The target is a peptidase inhibitor of family I36 from Kitasatospora sp. MMS16-BH015.

Target sequence: MSTPAVSKKIALLGLAAASVLAGPAPAEAATTSVKVVRGHGLEACPADYLCLYENPDYNGSADARIWVIGEGKVDSLAASGGDDVARSAYMNANNRNARAYLYAEHAEHGAAVRMDQQVRRRLPAMDDLNGREENGDKVSHLNFDRQVSSTVFWRS

Starting nanobody (VHH), numbered sequentially along its chain: QVQLVESGGGLVQAGGSLRLSCAASGYVSDIFGMGWFRQAPGKEREGVAAMDLVFGDTLYADSVKGRFTISRDKGKNTVYLQMDSLKPEDTATYYCAAIRVGVNAPPTIHWGQGTQVTVSS

In silico complex, binder last:
């Protein structure tokens, strides 16, 4: 007899039962959530991060740039040199609530692609994806190769 | 701060219908998901239905599939839960929840105060 997948249902849309009793958001300047490293392969993306890769297939077998992205919004990848560069992506977050949105324009504008646990955690190429236009219309065969300008990510 | 205001709860006979509404106000620019949870006395709070506000996709708990429908006003941070074919087992306090994601920060979950739904046999 199989165990019900209750927590899986909760995780699919990023809503969780746990409430966060937090004081005011920290006022201190946070370190940027985008770190640029060199590497290749899925193993070069740390656990609980979103990684954008300079080349297809997670840079293949040759080291190239990887944008390692923590939780939150990144309104522009330009400061890290990642605007309109990425050709593959990996969301290395195993929590069922984990989710990333990749946007074609800065500040979460333009067409978008979603990464989640149920459908897609890995994008070995980004030239033929399902996504949506800013007006909400769903689209297929969207070319996101070298198009990502902003991201939203949470791991739990 | 984000404020969530639920409405539409009440007492209904088994087989009947109710429509819940949840309006988000205040600092709403970074809300990426909204949904409904419920809690019956002596039970843990459970997810009922949720919507991805970027893609419009919906998700339902198995116990409510085919009976409950989550929807939204396009361009607004208001979601609805249409509850049809209600059963006594659906009796619970229903809570609206929203996920907000800020710049370089973990998501925060915001909860409404809850609205009571009572389904009598």
């Amino acid at each position: 007899m199989s165990t019900p997948a209750v927590s899986k249902k909760i995780a699919l849309l990023g809503l969780a039962a746990a409430s966060v009793l937090a004081g005011p958001a920290p006022a201190e300047a946070a370190t940027t959530s985008v770190k640029v490293v060199r590497g290749h392969g899925l193993e070069a993306c740390p656990a609980d991060y979103l990684c954008l890769y300079e080349n297809p297939d997670y840079n293949g077998s040759a080291d190239a740039r990887i944008w390692v992205i923590g939780e939150g919004k990144v309104d522009s990848l330009a400061a890290s040199g990642g605007d309109d560069v990425a050709r593959s992506a990996y969301m290395n977050a195993n929590n069922r609530n984990a989710r990333a949105y990749l946007y074609a324009e800065h500040a979460e504008h333009g067409a978008a692609v979603r990464m989640d646990q149920q459908v897609r955690r890995r994008l070995p190429a980004m030239d033929d994806l399902n996504g949506r236009e800013e007006n909400g219309d769903k689209v297929s065969h969207l070319n996101f190769d070298r198009q990502v300008s902003s991201t939203v990510f949470w791991r739990s | 701060q984000v404020q969530l205001v639920e409405s539409g709860g009440g007492l209904v006979q088994a087989g009947g219908s109710l429509r819940l509404s949840c309006a988000a106000s205040g600092y709403v620019s970074d809300i990426f998901g909204m949904g409904w949870f419920r809690q019956a006395p002596g039970k843990e709070r459970e997810g009922v239905a949720a919507m991805d506000l970027v893609f419009g996709d919906t998700l339902y708990a198995d116990s409510v599939k085919g009976r409950f429908t989550i929807s939204r006003d396009k361009g607004k941070n208001t979601v609805y839960l249409q509850m049809d074919s209600l059963k006594p087992e659906d009796t619970a306090t229903y809570y609206c929840a929203a996920i907000r994601v800020g710049v370089n920060a973990p998501p925060t979950i915001h909860w409404g105060q809850g609205t009571q739904v009572t389904v009598s046999s």

All structures and binding effects described here come from computation, and none has been measured.

Q: The binder's Asp30 in CDR1 forms a salt bridge with target Lys73, and its Gly102 in CDR3 makes a backbone hydrogen bond to the same lysine. Any predicted binding penalty from p.Asp30Tyr/p.Gly102Ala?

A: Yes, a large one, so the starting design stays. The mutant cannot be placed reliably on the target. Losing the negative charge beside the lysine may be responsible, though an added methyl group could also disturb CDR3.

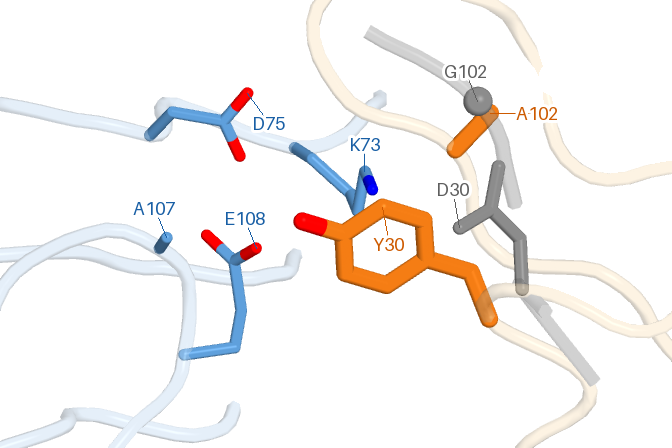
The p.Asp30Tyr/p.Gly102Ala mutant is laid onto the earlier pose, with old side chains gray, new ones orange, and target Lys73, Asp75, Ala107 and Glu108 blue. The close-ups each come from a single predicted structure, whose polar contacts are dashed; a bond that most other predictions lack is treated as absent in the text.

Q: Backbone hydrogen bonds join binder Gly102 to target Lys73, and binder Ala105 to target Glu71 and Gly72. Up, down or flat: how does p.Gly102Lys/p.Ala105Ser affect predicted binding?

A: Up, and this becomes the best design so far. Lys102 keeps the backbone bond, while Ser105 only grazes target Ala30, Thr32, Glu71 and Gly72. Binder Val101 gains contact with target Lys73. Replacing a flexible glycine may steady the loop, but this mutant alone cannot divide the credit.

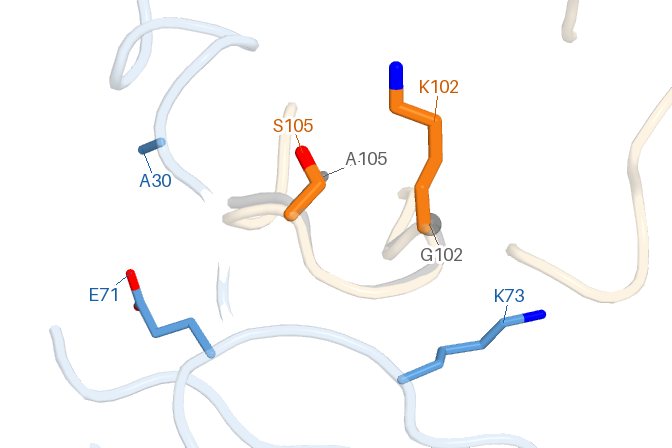
The mutations p.Gly102Lys/p.Ala105Ser appear with target Ala30, Glu71 and Lys73.

Q: In the binder's CDR3, Ala98 has no lasting target contact, while Val101 nestles against target Gly72, Lys73, Val152 and Trp154. Plainly, does p.Ala98Arg/p.Val101Leu help or harm binding?

A: It harms predicted binding badly, and no dependable binding mode emerges. Leucine may fit poorly where the compact valine sits, or the long, charged arginine may upset the base of the loop.

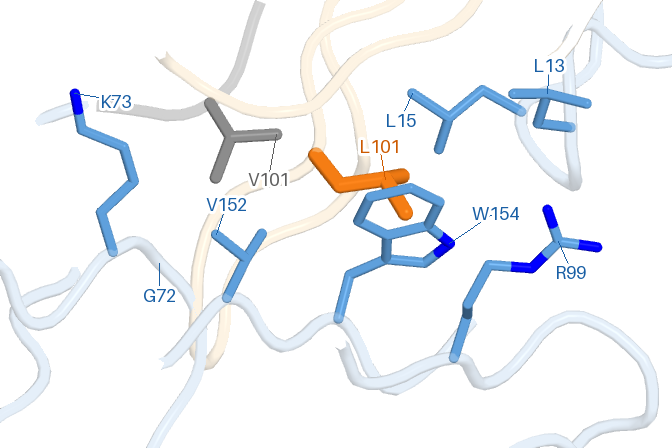
The p.Val101Leu change is overlaid on the earlier pose, among target residues including Gly72, Lys73, Val152 and Trp154.

Q: Binder Asp52 in CDR2 forms salt bridges with target Arg99 and Arg114, hydrogen bonds to Tyr101 and touches Leu13. Binder Pro106 in CDR3 rests on target Ala30. In your view, does p.Asp52Thr/p.Pro106Gly make the binder stick better?

A: No, expected binding is far worse, and the binder's placement becomes uncertain. Threonine cannot balance the arginines' charge, and glycine probably loosens a loop that proline restrains. Either could contribute.

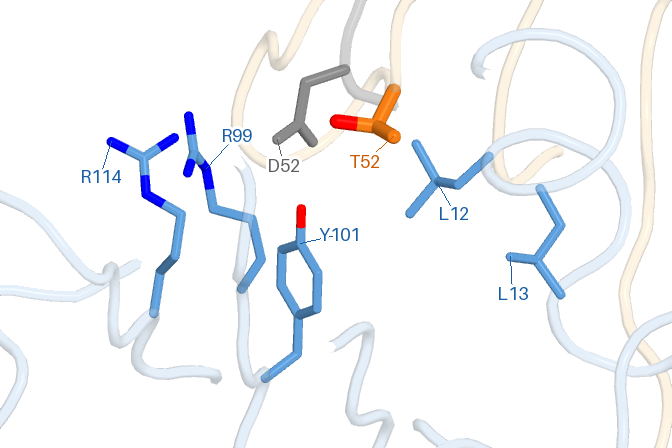
The p.Asp52Thr site is shown with target Leu12, Leu13, Arg99, Tyr101 and Arg114.

Q: Binder Phe55 in CDR2 lies across target Tyr101, Ala112, Val113, Arg114, Gly131 and Arg132, and binder Val103 in CDR3 leans on target Lys73. Could you give a verdict on p.Phe55Glu/p.Val103Arg: a help, a hindrance or neither?

A: A severe hindrance in the prediction, with no trustworthy arrangement of the complex. Glutamate probably cannot replace a broad aromatic face on the target's strands, and arginine may be repelled by the target's lysine. The two effects are not separated.

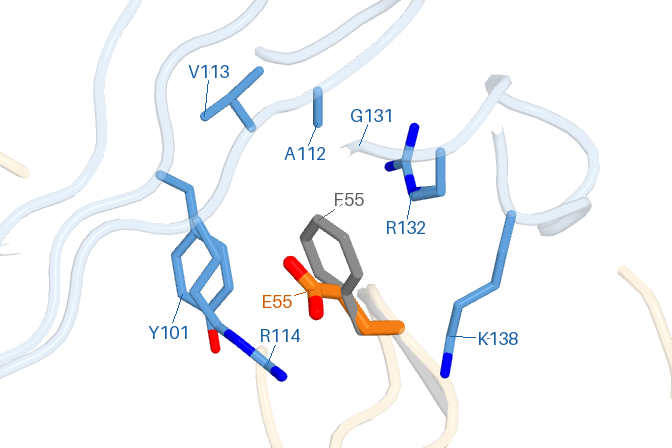
The p.Phe55Glu change is laid onto the earlier pose, near target residues including Tyr101, Arg114 and Arg132.

Q: Binder Asp52 pairs with target Arg99 and Arg114 and hydrogen bonds to target Tyr101. Any binding penalty from p.Asp52Ile alone?

A: Yes, a heavy predicted penalty, leaving no convincing pose. Here the loss belongs to position 52 alone. Isoleucine offers neither a charge nor a side-chain hydrogen bond, so it likely leaves the target's arginines and tyrosine without their polar partner.

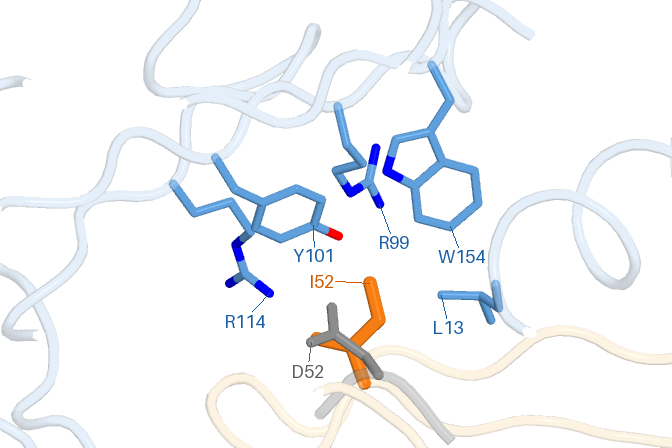
The p.Asp52Ile site is drawn with target Leu13, Arg99, Tyr101, Arg114 and Trp154.

Q: Binder Phe32 in CDR1 sits against target Lys73 and Val152, while binder Asp52 engages the target's arginine pair. Does p.Phe32Trp/p.Asp52Leu send binding up or down, or leave it flat?

A: Sharply down, as modelled, and the contacts cannot be assigned reliably. Another uncharged residue at position 52 could explain the whole loss, so little can be learned about the larger ring at position 32.

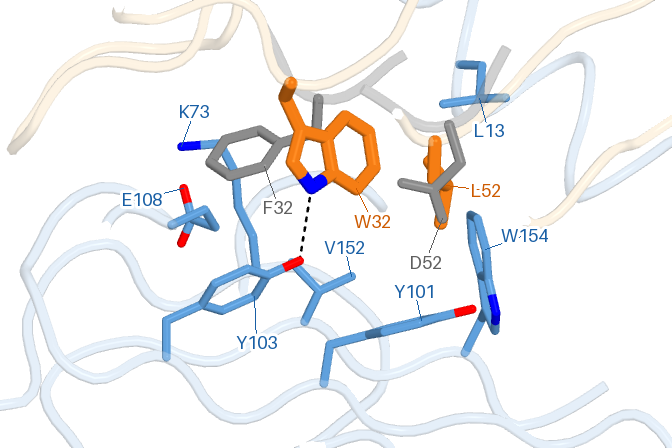
The mutations p.Phe32Trp/p.Asp52Leu appear among target residues including Lys73, Tyr101, Val152 and Trp154.

Q: Binder Gly35, at the end of CDR1, makes no consistent contact with the target. Put plainly, does p.Gly35Phe help or harm binding?

A: Neither, really: predicted binding is about the same, and the mutation is not kept. The phenylalanine finds no regular partner either. The binder shifts, and its Ile99 and Ile109 lose contact with target Leu15. The contacts do not explain why this costs so little.

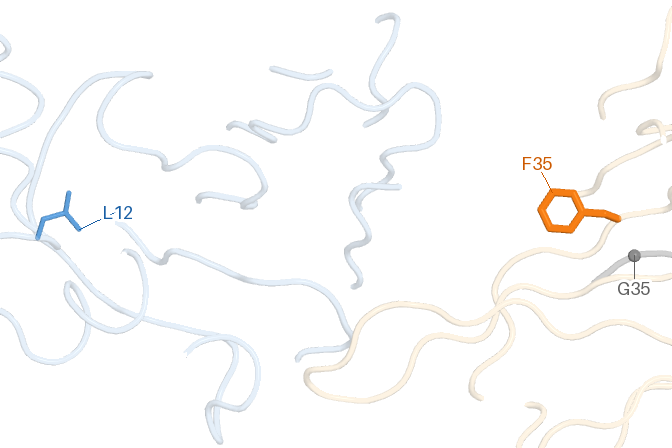
The p.Gly35Phe site is shown with target Leu12.

Q: Binder Lys102 holds target Lys73 through a hydrogen bond between their backbones. Would you expect p.Lys102Gly to make the binder stick better?

A: No, computed binding is worse, so Lys102 stays. Glycine still makes the backbone bond, which suggests that the difference lies in loop flexibility. Because binder Ser105 remains in place, this reversal shows that the lysine makes a contribution of its own.

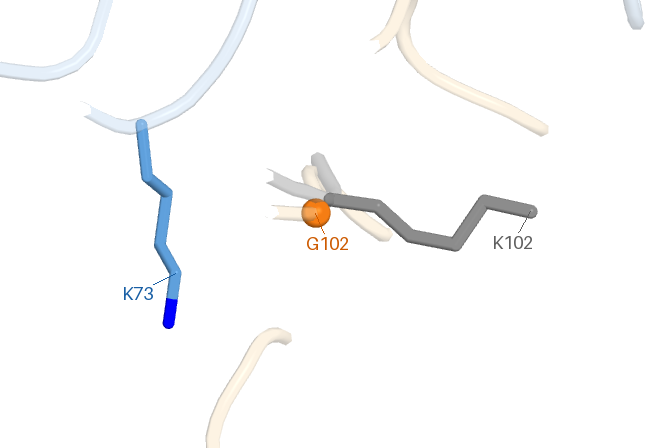
The p.Lys102Gly site is shown beside target Lys73.

Q: Binder Lys102 meets target Lys73 through its backbone alone. What is your verdict on p.Lys102Gln: help, hindrance or neither?

A: Neither, by the prediction, and lysine is retained. Gln102 preserves the backbone bond. Elsewhere, binder Phe55 takes over from Val54 in hydrogen bonding to target Arg132, and binder Asp57 loses a salt bridge with target Lys138. Positive charge seems unnecessary at position 102, where either side chain may restrain the backbone more than glycine does.

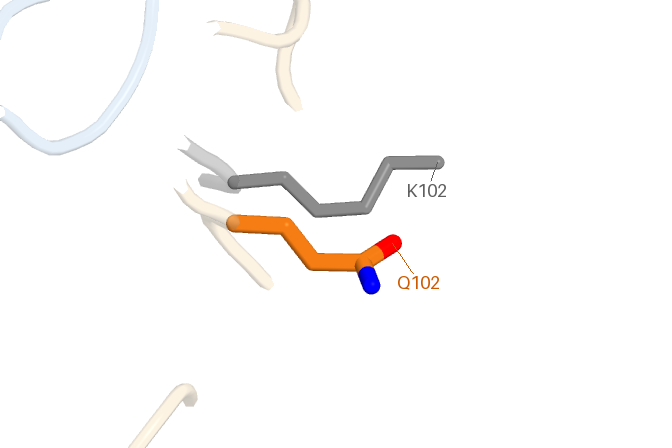
The p.Lys102Gln site is shown with no target residue near enough to draw.

Q: Binder Phe32 contacts target Lys73 and Val152, and binder Val103 touches the same lysine. Any binding penalty from p.Phe32Ile/p.Val103Asp?

A: Yes, a large one is predicted. In a shifted pose, Ile32 meets target Trp154, and Asp103 still touches target Lys73 but lies close to target Asp75. Binder Pro107 gains target Glu71, while binder Val101 and Ile109 lose target Trp154 and Leu15, respectively. Repulsion between the aspartates and loss of the aromatic ring are both plausible causes.

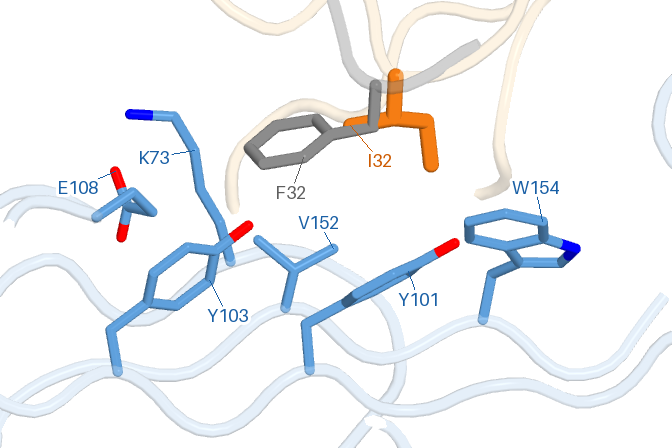
The p.Phe32Ile site appears with target residues including Lys73, Val152 and Trp154.

Q: Binder Leu59 in CDR2 just brushes target Ile10, and binder Pro106 lies against target Ala30. Up, down or flat for binding with p.Leu59Trp/p.Pro106Leu?

A: Far down, as computed. Trp59 finds no stable contact, Leu106 settles against target Glu71, and the binder moves. Its Asn104 loses a backbone hydrogen bond to target Lys73, and its Ile109 leaves target Leu15. Removing proline may reshape CDR3, although the bulky tryptophan could also drive the movement.

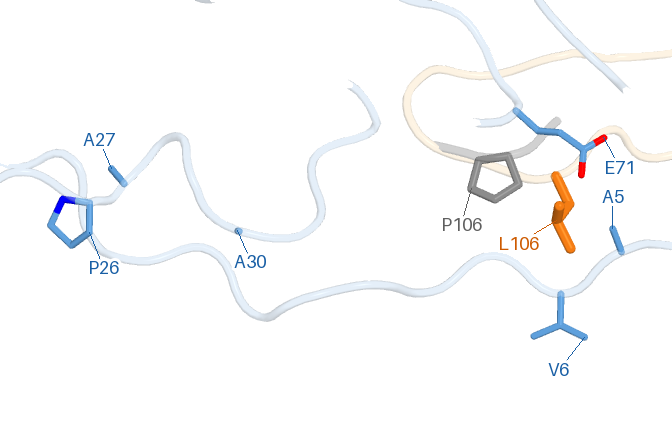
The p.Pro106Leu site is drawn with target residues including Pro26, Ala30 and Glu71.

Q: Binder Val103 rests its nonpolar side chain on target Lys73. In plain terms, does p.Val103Asn help or harm binding?

A: It helps predicted binding, and joins Lys102 and Ser105 in the best design so far. Asn103 keeps the contact with the lysine and adds a hydrogen bond to target Asp75. A neutral amide probably suits this spot because it can donate to the carboxylate without bringing a negative charge of its own.

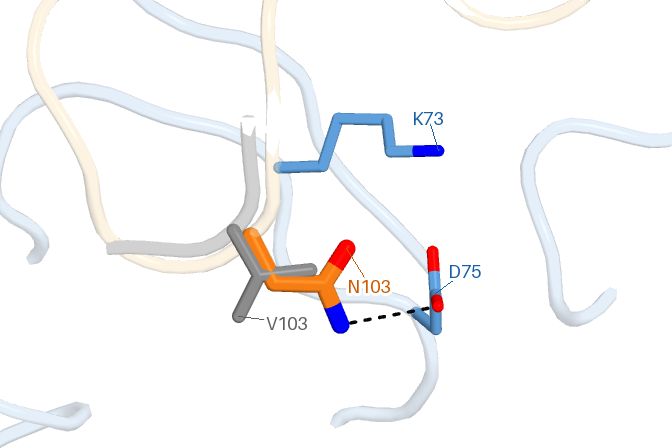
The p.Val103Asn site is shown with target Lys73 and Asp75.

Q: Binder Ala97, at the base of CDR3, has no persistent target contact. I would appreciate your view: does p.Ala97His make the binder stick better?

A: No, modelled binding is worse, and alanine stays. Histidine gains no steady partner on the target, yet the pose changes. Direct contacts offer no explanation, though the larger side chain might alter how the loop sits.

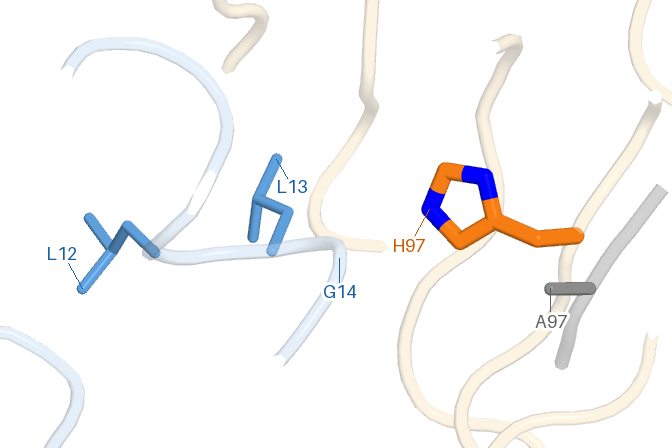
The p.Ala97His site appears with target Leu12, Leu13 and Gly14.

Q: Binder Asn103 touches target Lys73 and hydrogen bonds to target Asp75. Could you judge p.Asn103Tyr: a help, a hindrance or neither for binding?

A: A major predicted hindrance, so asparagine is kept. The tyrosine only skims the lysine, and the bond to the aspartate disappears. Its long, rigid side chain probably cannot put a hydrogen bond donor where the short amide does.

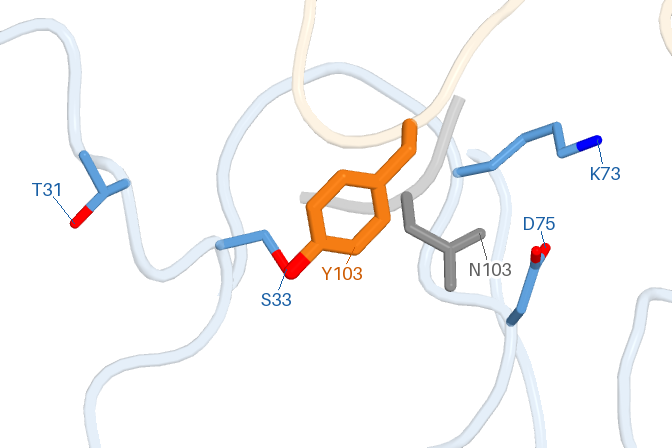
The p.Asn103Tyr site is drawn with target Thr31, Ser33, Lys73 and Asp75.

Q: Binder Ile99 in CDR3 lies against target Trp154. Any binding penalty from p.Ile99Lys?

A: None; it is a predicted bonus, and the mutation is carried forward. Lys99 touches target Leu15 as well as Trp154, and hydrogen bonds to the backbone of target Ser156. The binder's framework Phe37 gains contact with target Ala16, while its Ala50 loses target Leu13. Lysine's hydrocarbon stem likely preserves the nonpolar contact while its amine reaches the end of the target chain.

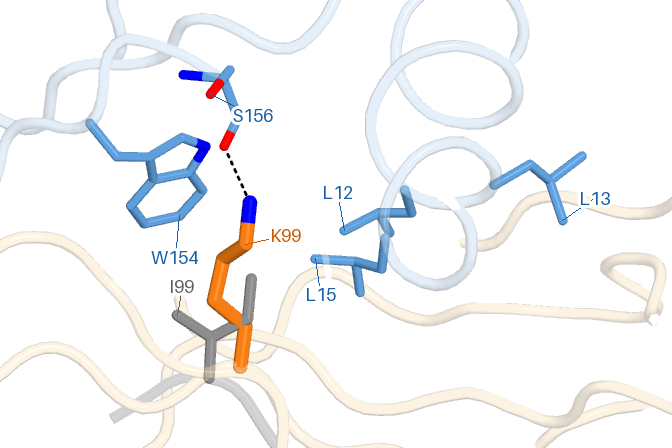
The p.Ile99Lys site is shown with target Leu12, Leu13, Leu15, Trp154 and Ser156.

The best design overall carries p.Ile99Lys/p.Gly102Lys/p.Val103Asn/p.Ala105Ser. Its interface is modelled with confidence, and it is predicted to bind far better than the starting nanobody.

Final sequence: QVQLVESGGGLVQAGGSLRLSCAASGYVSDIFGMGWFRQAPGKEREGVAAMDLVFGDTLYADSVKGRFTISRDKGKNTVYLQMDSLKPEDTATYYCAAKRVKNNSPPTIHWGQGTQVTVSS

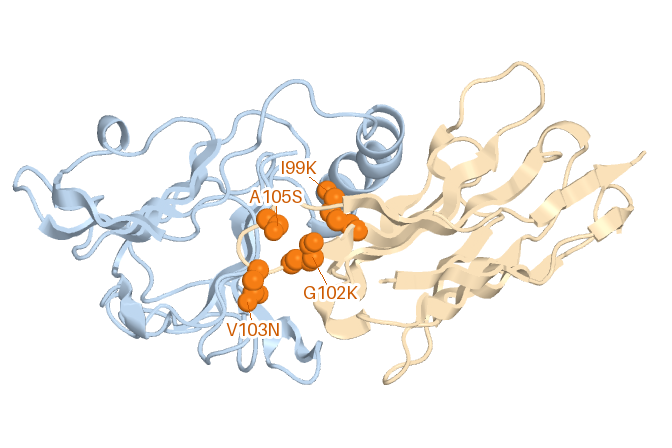
The whole final complex shows the target in pale blue and the binder in pale orange, with side chains that differ from the start as orange spheres.

Against this target, the predictions favor a CDR2 with acidic side chains around an aromatic one. Binder Asp52 pairs with target Arg99 and Arg114, binder Asp57 pairs with target Arg114 and Lys138, and binder Phe55 covers the neighboring strands. In CDR1, the favored design keeps Asp30 and Phe32 against target Lys73, although these two and Phe55 are only ever changed alongside other mutations.

In CDR3, the predictions favor a long side chain with a polar tip at 99, lysine or glutamine over glycine at 102, and a short amide at 103 facing target Asp75. Compact Val101 stays against target Val152 and Trp154, while binder residues 102, 104 and 105 bond backbone to backbone with target Glu71 through Lys73 in the final complex. The clearest things to avoid are losing the charge at binder position 52, tyrosine at 103 and histidine at 97. Charged residues at 103 and replacements for Pro106 also look risky, though that evidence comes only from double mutants.